# Shaping a minibinder against a thioredoxin domain

The target is a thioredoxin domain-containing protein from Bacillota: MTTFLGNPVTLEGEMLKVGDQMPDFEVVTTDLEPFHPMEEKGKKIILAVPSVDTGVCNLELEKFMEYVKGYDDIQVISVSMDLPFALNRWCQAHKGNVLTTSDYKDHDFAKKTGTRMSENGLLARIVFVTDQDGKLTYVEYVDEVGNEPHYDQVLKAAGI

The starting binder has 77 residues: QTVAEKIERLLERLARAVDNGDTRSAFRITRRLRRLSRNFNRADFEHFRRVSQRLVKESKNPKLFMRYLFMIMLMHI

Predicted complex (target, then binder):
Amino acid sequence: MTTFLGNPVTLEGEMLKVGDQMPDFEVVTTDLEPFHPMEEKGKKIILAVPSVDTGVCNLELEKFMEYVKGYDDIQVISVSMDLPFALNRWCQAHKGNVLTTSDYKDHDFAKKTGTRMSENGLLARIVFVTDQDGKLTYVEYVDEVGNEPHYDQVLKAAGI
Amino acid sequence: QTVAEKIERLLERLARAVDNGDTRSAFRITRRLRRLSRNFNRADFEHFRRVSQRLVKESKNPKLFMRYLFMIMLMHI
């Protein structure tokens, strides 16, 4: 059960689990272009976060950028409700191997992954790891939104 | 008055304002708590969490009270 300050929050939709195929989802890039990450083959770490501009999210993204250095076969993608303009500014300040994307337009990611908090409209904190073919090998809906994910478990699943 | 005492007093007042439909007071108290939160240490965050958890259980409108809690703490998550 997902919490904020120890209080239950509602994630809309159905949670995914290990062994599921990661659904095809459409997000918006910092260039305002539609993008379907799962149309590209390759191992992925997909990070749902409340906003790139909040403290724990920024720290999480910086850590993943550092952890994936030297692993050219792993794509790290973040998804948040931030507008692409805010993501672009964040990317200018944080050069690294994370592709920031937005679910603001159609909430297609949120609807297909059960990641959006109904109480505030933001995504909670979730980590997905997929194999080369998009099958989920790790799923973590972080139990308290203010906590970081279990980095050691994510990295192990990704082969780091 | 300690930070812990301020947290408890302001959160209790916020919960009452929400229960009474006093939106003006709820926003004013939220702003005060947000300013206070900028200097929270780890113990202050834990105290805030414990008090807010109790008040959510006691609230007549816990969803609305949670919206104010998000307004206070969103910058930290």

The site includes the target's N-terminal loop around Phe4 to Asn7, a helical stretch from Gly55 to Cys57, and loops carrying Thr54, Met117 to Asn120, Arg125 and Gly146. The binder meets it with helices 3 and 4 and a C-terminal tail.

Every structure and outcome here comes from computation, not experiment. Each mutant is made from and compared with the incumbent, the best design so far.

## The tail and neighboring helices

Q: R49E and L69I replace residues touching target Leu5. I77W replaces one that packs against target Phe4, Pro50 and Gly146 while its backbone bonds to Thr54, Cys57 and Arg125. True or false: predicted binding stays about equal?

A: False; it is far worse, with no reliable pose. Tryptophan may be too bulky, but the other substitutions could also be responsible.

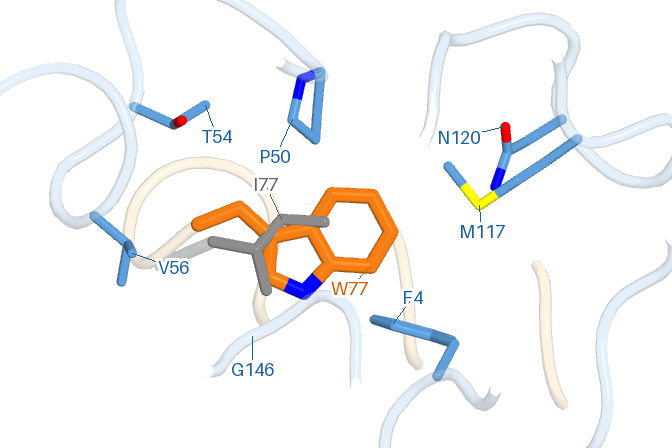
I77W near target Phe4, Pro50 and Thr54, with the old side chain gray, the new one orange and target residues blue. Only one of the repeated predictions is pictured each time, with dashes for its possible hydrogen bonds; a bond that most other predictions lack is treated as absent in the text.

Q: Met66 rests on target Phe4 and Asn7, and Met75 shares a backbone hydrogen bond with target Gly55. With M66R and M75D, is binding predicted to drop?

A: Yes, sharply, and the binder's placement becomes uncertain. A charge beside target Phe4 may be costly.

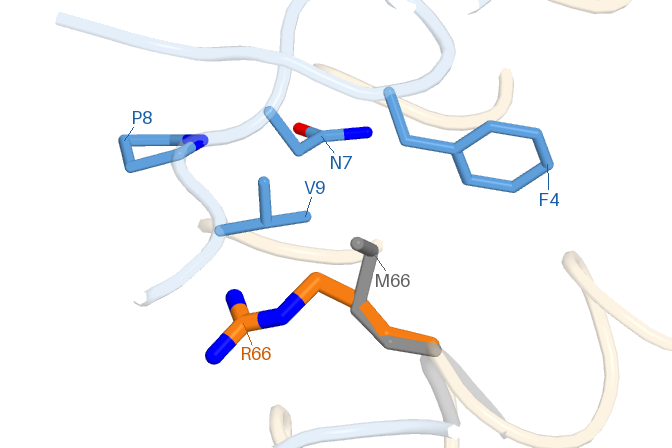
M66R near target Phe4 and Asn7.

Q: Met73 touches target Phe4, as does Ile77. Up, down or flat: predicted binding after M73R and I77L?

A: Down, without a dependable pose. Added charge or altered branching could spoil the fit around that ring.

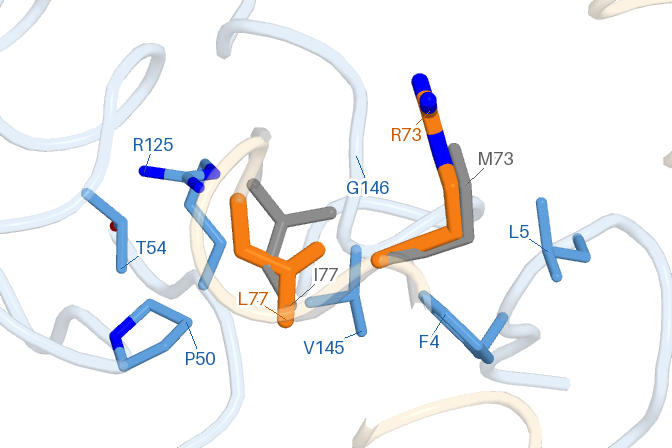
I77L and M73R near target Phe4, Leu5 and Pro50.

Q: Arg13 has no lasting target contact, while Ile77 holds the tail against the target. Do R13E and I77Y give a stronger or weaker predicted binder?

A: Stronger, and this mutant becomes the incumbent. Tyr77 keeps the backbone bonds, adds one to target Val56, and packs against target Phe4, Leu5, Val56 and Gly146. Glu13 stays clear of the target, so the broad ring is the likelier cause, though it is not tested alone.

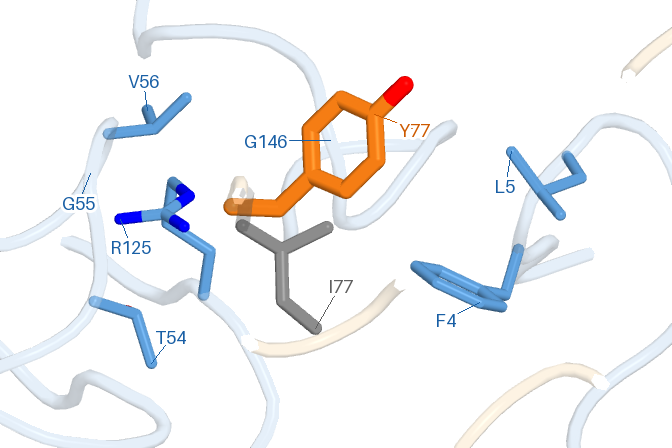
I77Y near target Phe4, Leu5 and Val56.

## The surface around target Phe4

Q: Phe48 touches target Leu5, Gln53 touches target Gly6, and Phe70 covers target Phe4, Met117, Glu119 and Asn120. What is predicted for F48L, Q53H and F70H?

A: Decline. Leu48 keeps its contact and both histidines form hydrogen bonds, but His70 loses target Met117 and Glu119. Polar bonds may not repay the lost packing.

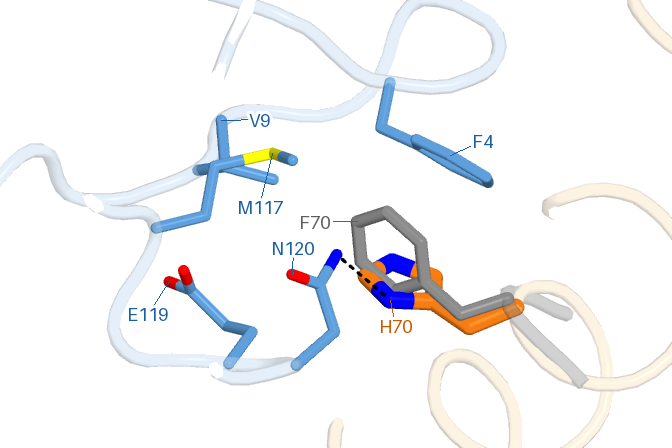
F70H near target Phe4, Met117 and Asn120.

Q: Binder Val56 meets target Asn7, Arg67 grazes target Glu119, and Phe70 covers the Phe4 patch. Do V56F, R67Y and F70D improve predicted binding?

A: No, it regresses badly and no clear pose emerges. Asp70 would put a negative charge against nonpolar groups and near target Glu119, a plausible penalty.

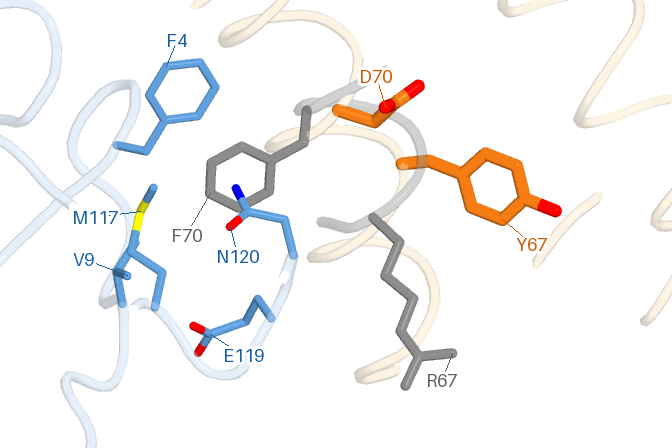
F70D and R67Y near target Phe4, Met117 and Glu119.

Q: Met73 and Tyr77 both lean on target Phe4 and Leu5. True or false: M73A with Y77D is predicted to match the incumbent?

A: False; it is much worse and has no trustworthy pose. Both substitutions remove nonpolar surface, probably leaving too little to hold the tail.

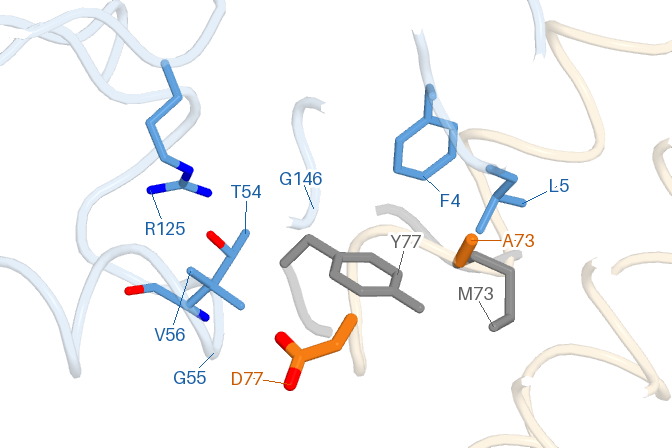
Y77D and M73A near target Phe4, Leu5 and Val56.

Q: Gln53 touches target Gly6, Met66 meets target Phe4 and Asn7, and Phe70 also covers Phe4. Assume Q53H, M66Q and F70K. Does predicted binding drop?

A: Yes, and the binder shifts. His53 has no steady contact, Gln66 only brushes target Asn7, and Lys70 moves to target Leu5. Losing two hydrophobic contacts with Phe4 may explain the slip.

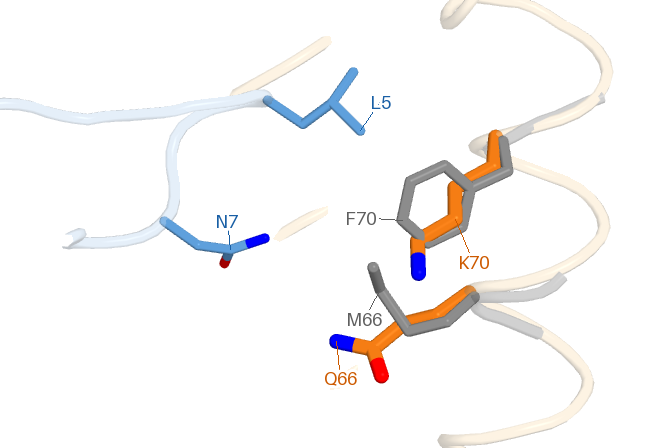
F70K and M66Q near target Leu5 and Asn7.

Q: Ser52 skims target Leu5 and Asn7, beside Met66's contacts with Phe4 and Asn7. Up, down or flat: expected binding after S52H and M66T?

A: Far down, with no settled pose. Histidine might crowd the loop, or threonine might offer too little nonpolar surface.

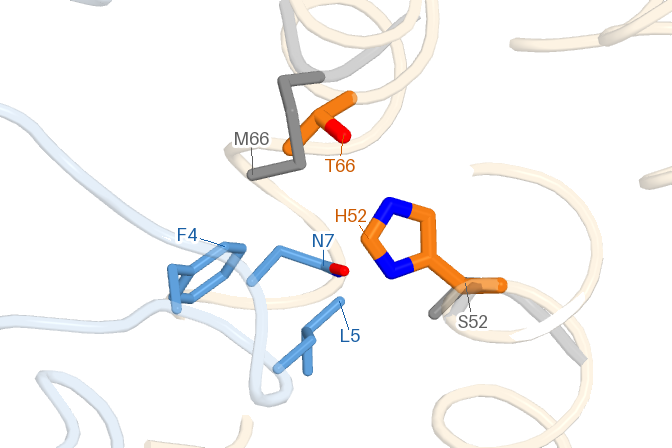
M66T and S52H near target Phe4, Leu5 and Asn7.

## The tail and the N-terminal loop

Q: Phe48 touches target Leu5, Leu69 grazes target Phe4 and Asn7, and Tyr77 packs at the tail's end. Is the F48W, L69I, Y77I mutant predicted to be stronger or weaker?

A: Much weaker, and it cannot be placed reliably. The starting design holds a pose with Ile77, so the helix substitutions probably contribute.

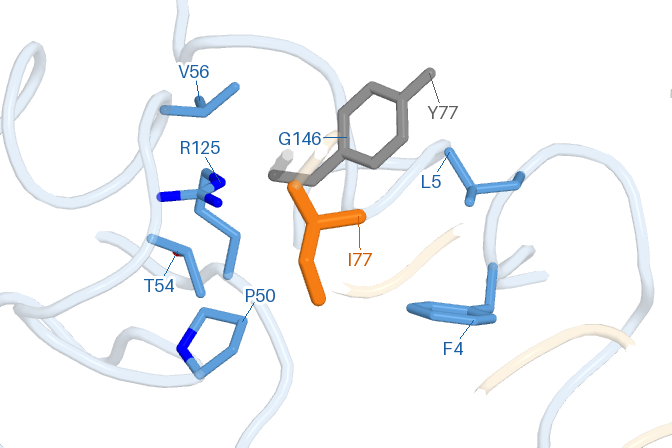
Y77I near target Phe4, Pro50 and Val56.

Q: Leu69, Leu74 and Tyr77 all reach target Phe4, the first only lightly. What verdict describes predicted binding after L69I, L74P and Y77E?

A: Collapse. No convincing pose remains. As with aspartate, an acid at 77 seems a poor replacement for a packed ring.

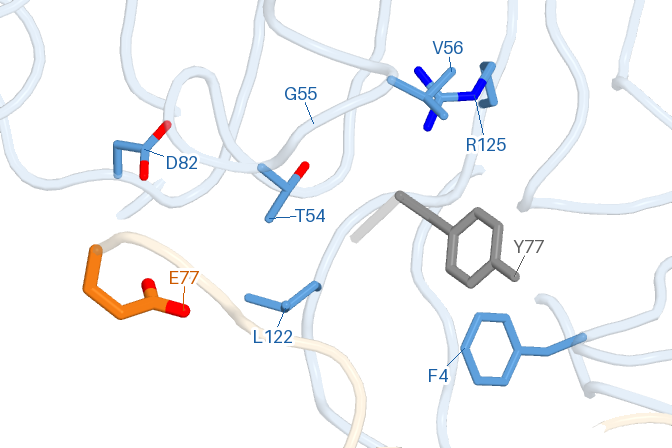
Y77E near target Phe4, Thr54 and Arg125.

Q: Ser52 skims target Leu5 and Asn7, Gln53 touches target Gly6, and Leu74 touches target Phe4. Do S52Q, Q53R and L74P improve predicted binding?

A: Yes, and all three pass into the new incumbent. The longer Gln52 hydrogen-bonds to target Asn7 and the Leu5 backbone, Arg53 stays on Gly6, and Pro74 makes a backbone bond with target Gly55. Binder Phe45 takes over from Phe48 on Leu5. The added bonds and a stiffer tail may both help, and proline alone seems unlikely to explain the previous mutant's fall.

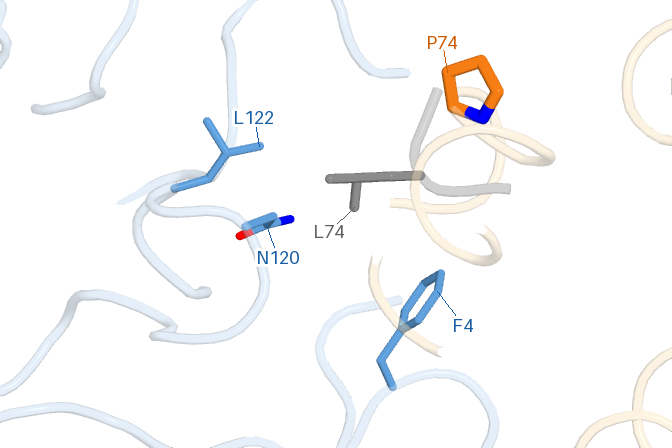
L74P near target Phe4, Asn120 and Leu122.

Q: Met66 now rests on target Asn7, Met75 touches target Gly55, and His76 grazes target Phe4, Val56 and Gly146. True or false: M66I, M75D and H76Y leave predicted binding about equal?

A: False; it is better, and this mutant becomes the incumbent. Ile66 packs against target Asn7 and Glu119, while Asp75 and Tyr76 make only glancing contact. Arg53 gains hydrogen bonds to target Gly6 and Asn7. Closer seating on that loop may explain the gain. Asp75 is tolerated here, which casts more suspicion on the earlier M66R.

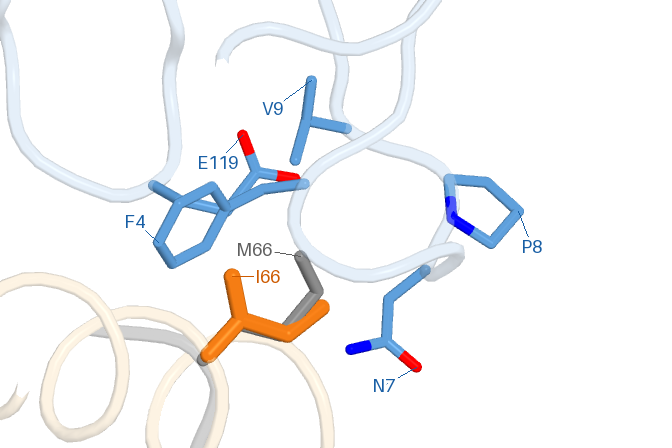
M66I near target Asn7 and Glu119.

Q: Asp75 grazes target Gly55 and Val56, while Tyr77 packs against target Phe4, Pro50, Thr54 and Val145. With D75T and Y77I, is binding predicted to drop?

A: Yes, steeply. Thr75 remains peripheral, but Ile77 loses target Pro50, Val145 and the backbone bond to Val56. Helix contacts fade too, suggesting that the ring helps seat the whole binder.

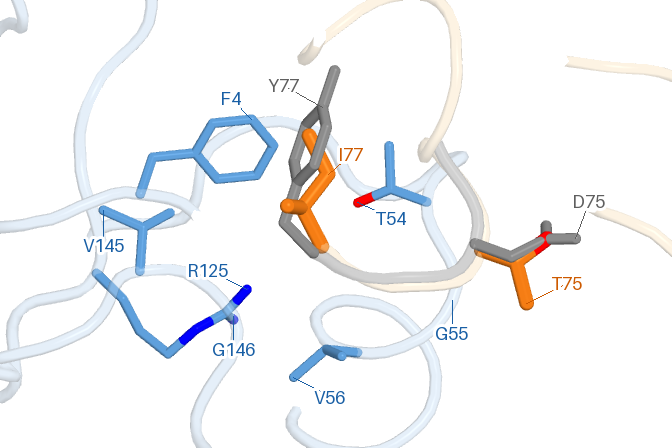
Y77I and D75T near target Phe4, Val56 and Val145.

## Helices 3 and 4

Q: Arg53 hydrogen-bonds to target Gly6 and Asn7, and Lys63 bonds to target Ser118 and touches Glu119. Up, down or flat: predicted binding after R53A and K63R?

A: Down. Arg63 adds a hydrogen bond to target Thr10 and a salt bridge with Glu119, but Ala53 scarcely reaches Asn7. The lost bonds apparently outweigh the new ones.

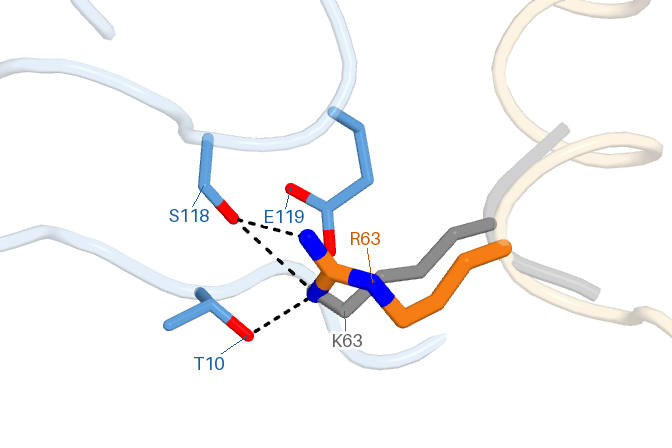
K63R near target Thr10, Ser118 and Glu119.

Q: Ile66 meets target Asn7 and Glu119, while Phe70 and Tyr77 both pack on target Phe4. Do I66S, F70K and Y77I give a stronger or weaker predicted binder?

A: Far weaker, with no credible pose. Stripping nonpolar surface from three interface positions probably removes too much support.

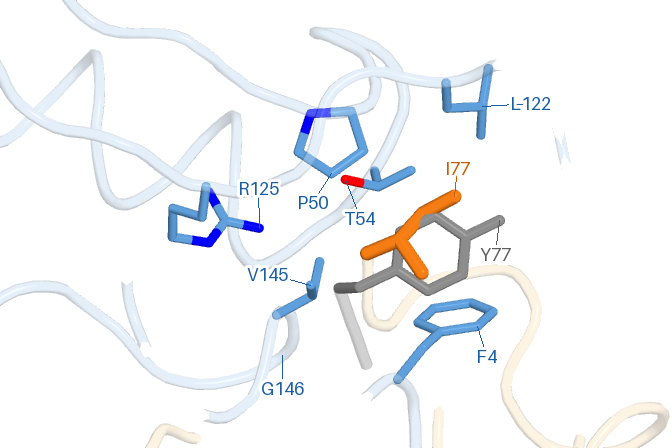
Y77I near target Phe4, Pro50 and Val145.

Q: Ile66 touches target Asn7 and Glu119, Arg67 grazes target Glu119 and Asn120, and Phe70 covers target Phe4, Met117 and Asn120. What is predicted for I66M, R67H and F70A?

A: Decline, and a large one. Met66 and His67 keep similar contacts, but Ala70 loses target Met117, and helix 3 loosens from target Leu5 and Gly6. The missing ring is the likeliest cause.

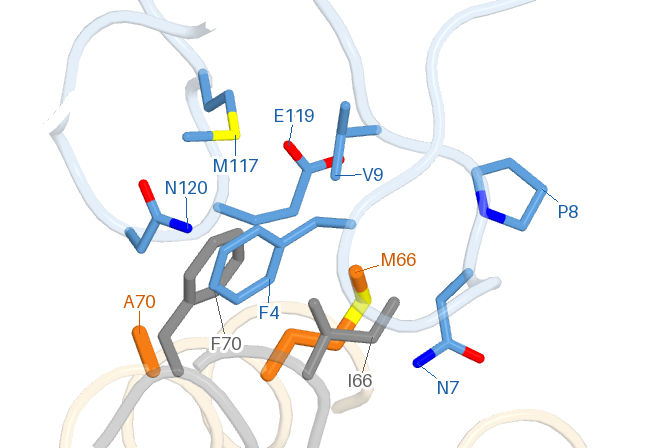
I66M and F70A near target Phe4, Asn7 and Met117.

## The whole interface

The best design carries R13E, S52Q, Q53R, M66I, L74P, M75D, H76Y and I77Y, and is predicted to bind far better than the start: QTVAEKIERLLEELARAVDNGDTRSAFRITRRLRRLSRNFNRADFEHFRRVQRRLVKESKNPKLFIRYLFMIMPDYY

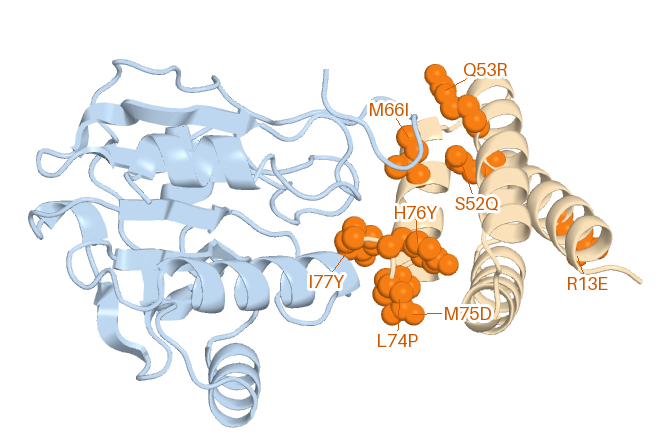
The final complex, with the target pale blue, the binder pale orange and side chains differing from the start as orange spheres.

The predictions favor aromatic rings around target Phe4: binder Phe70, which also reaches Met117, and Tyr77, whose backbone bonds to target Thr54, Val56, Cys57 and Arg125. They favor long polar side chains, Gln52 and Arg53, for bonding to the target's Leu5 to Asn7 loop, with a nonpolar residue such as Ile66 alongside. Pro74 suits the tail near target Gly55, while the lightly engaged position 75 can accept a charge.

The substitutions to avoid are polar or charged residues at 66, small or polar ones at 70, acids at 77, and loss of the side chains at 53 and 73. Each appears only alongside other substitutions, so these are predicted trends rather than isolated effects.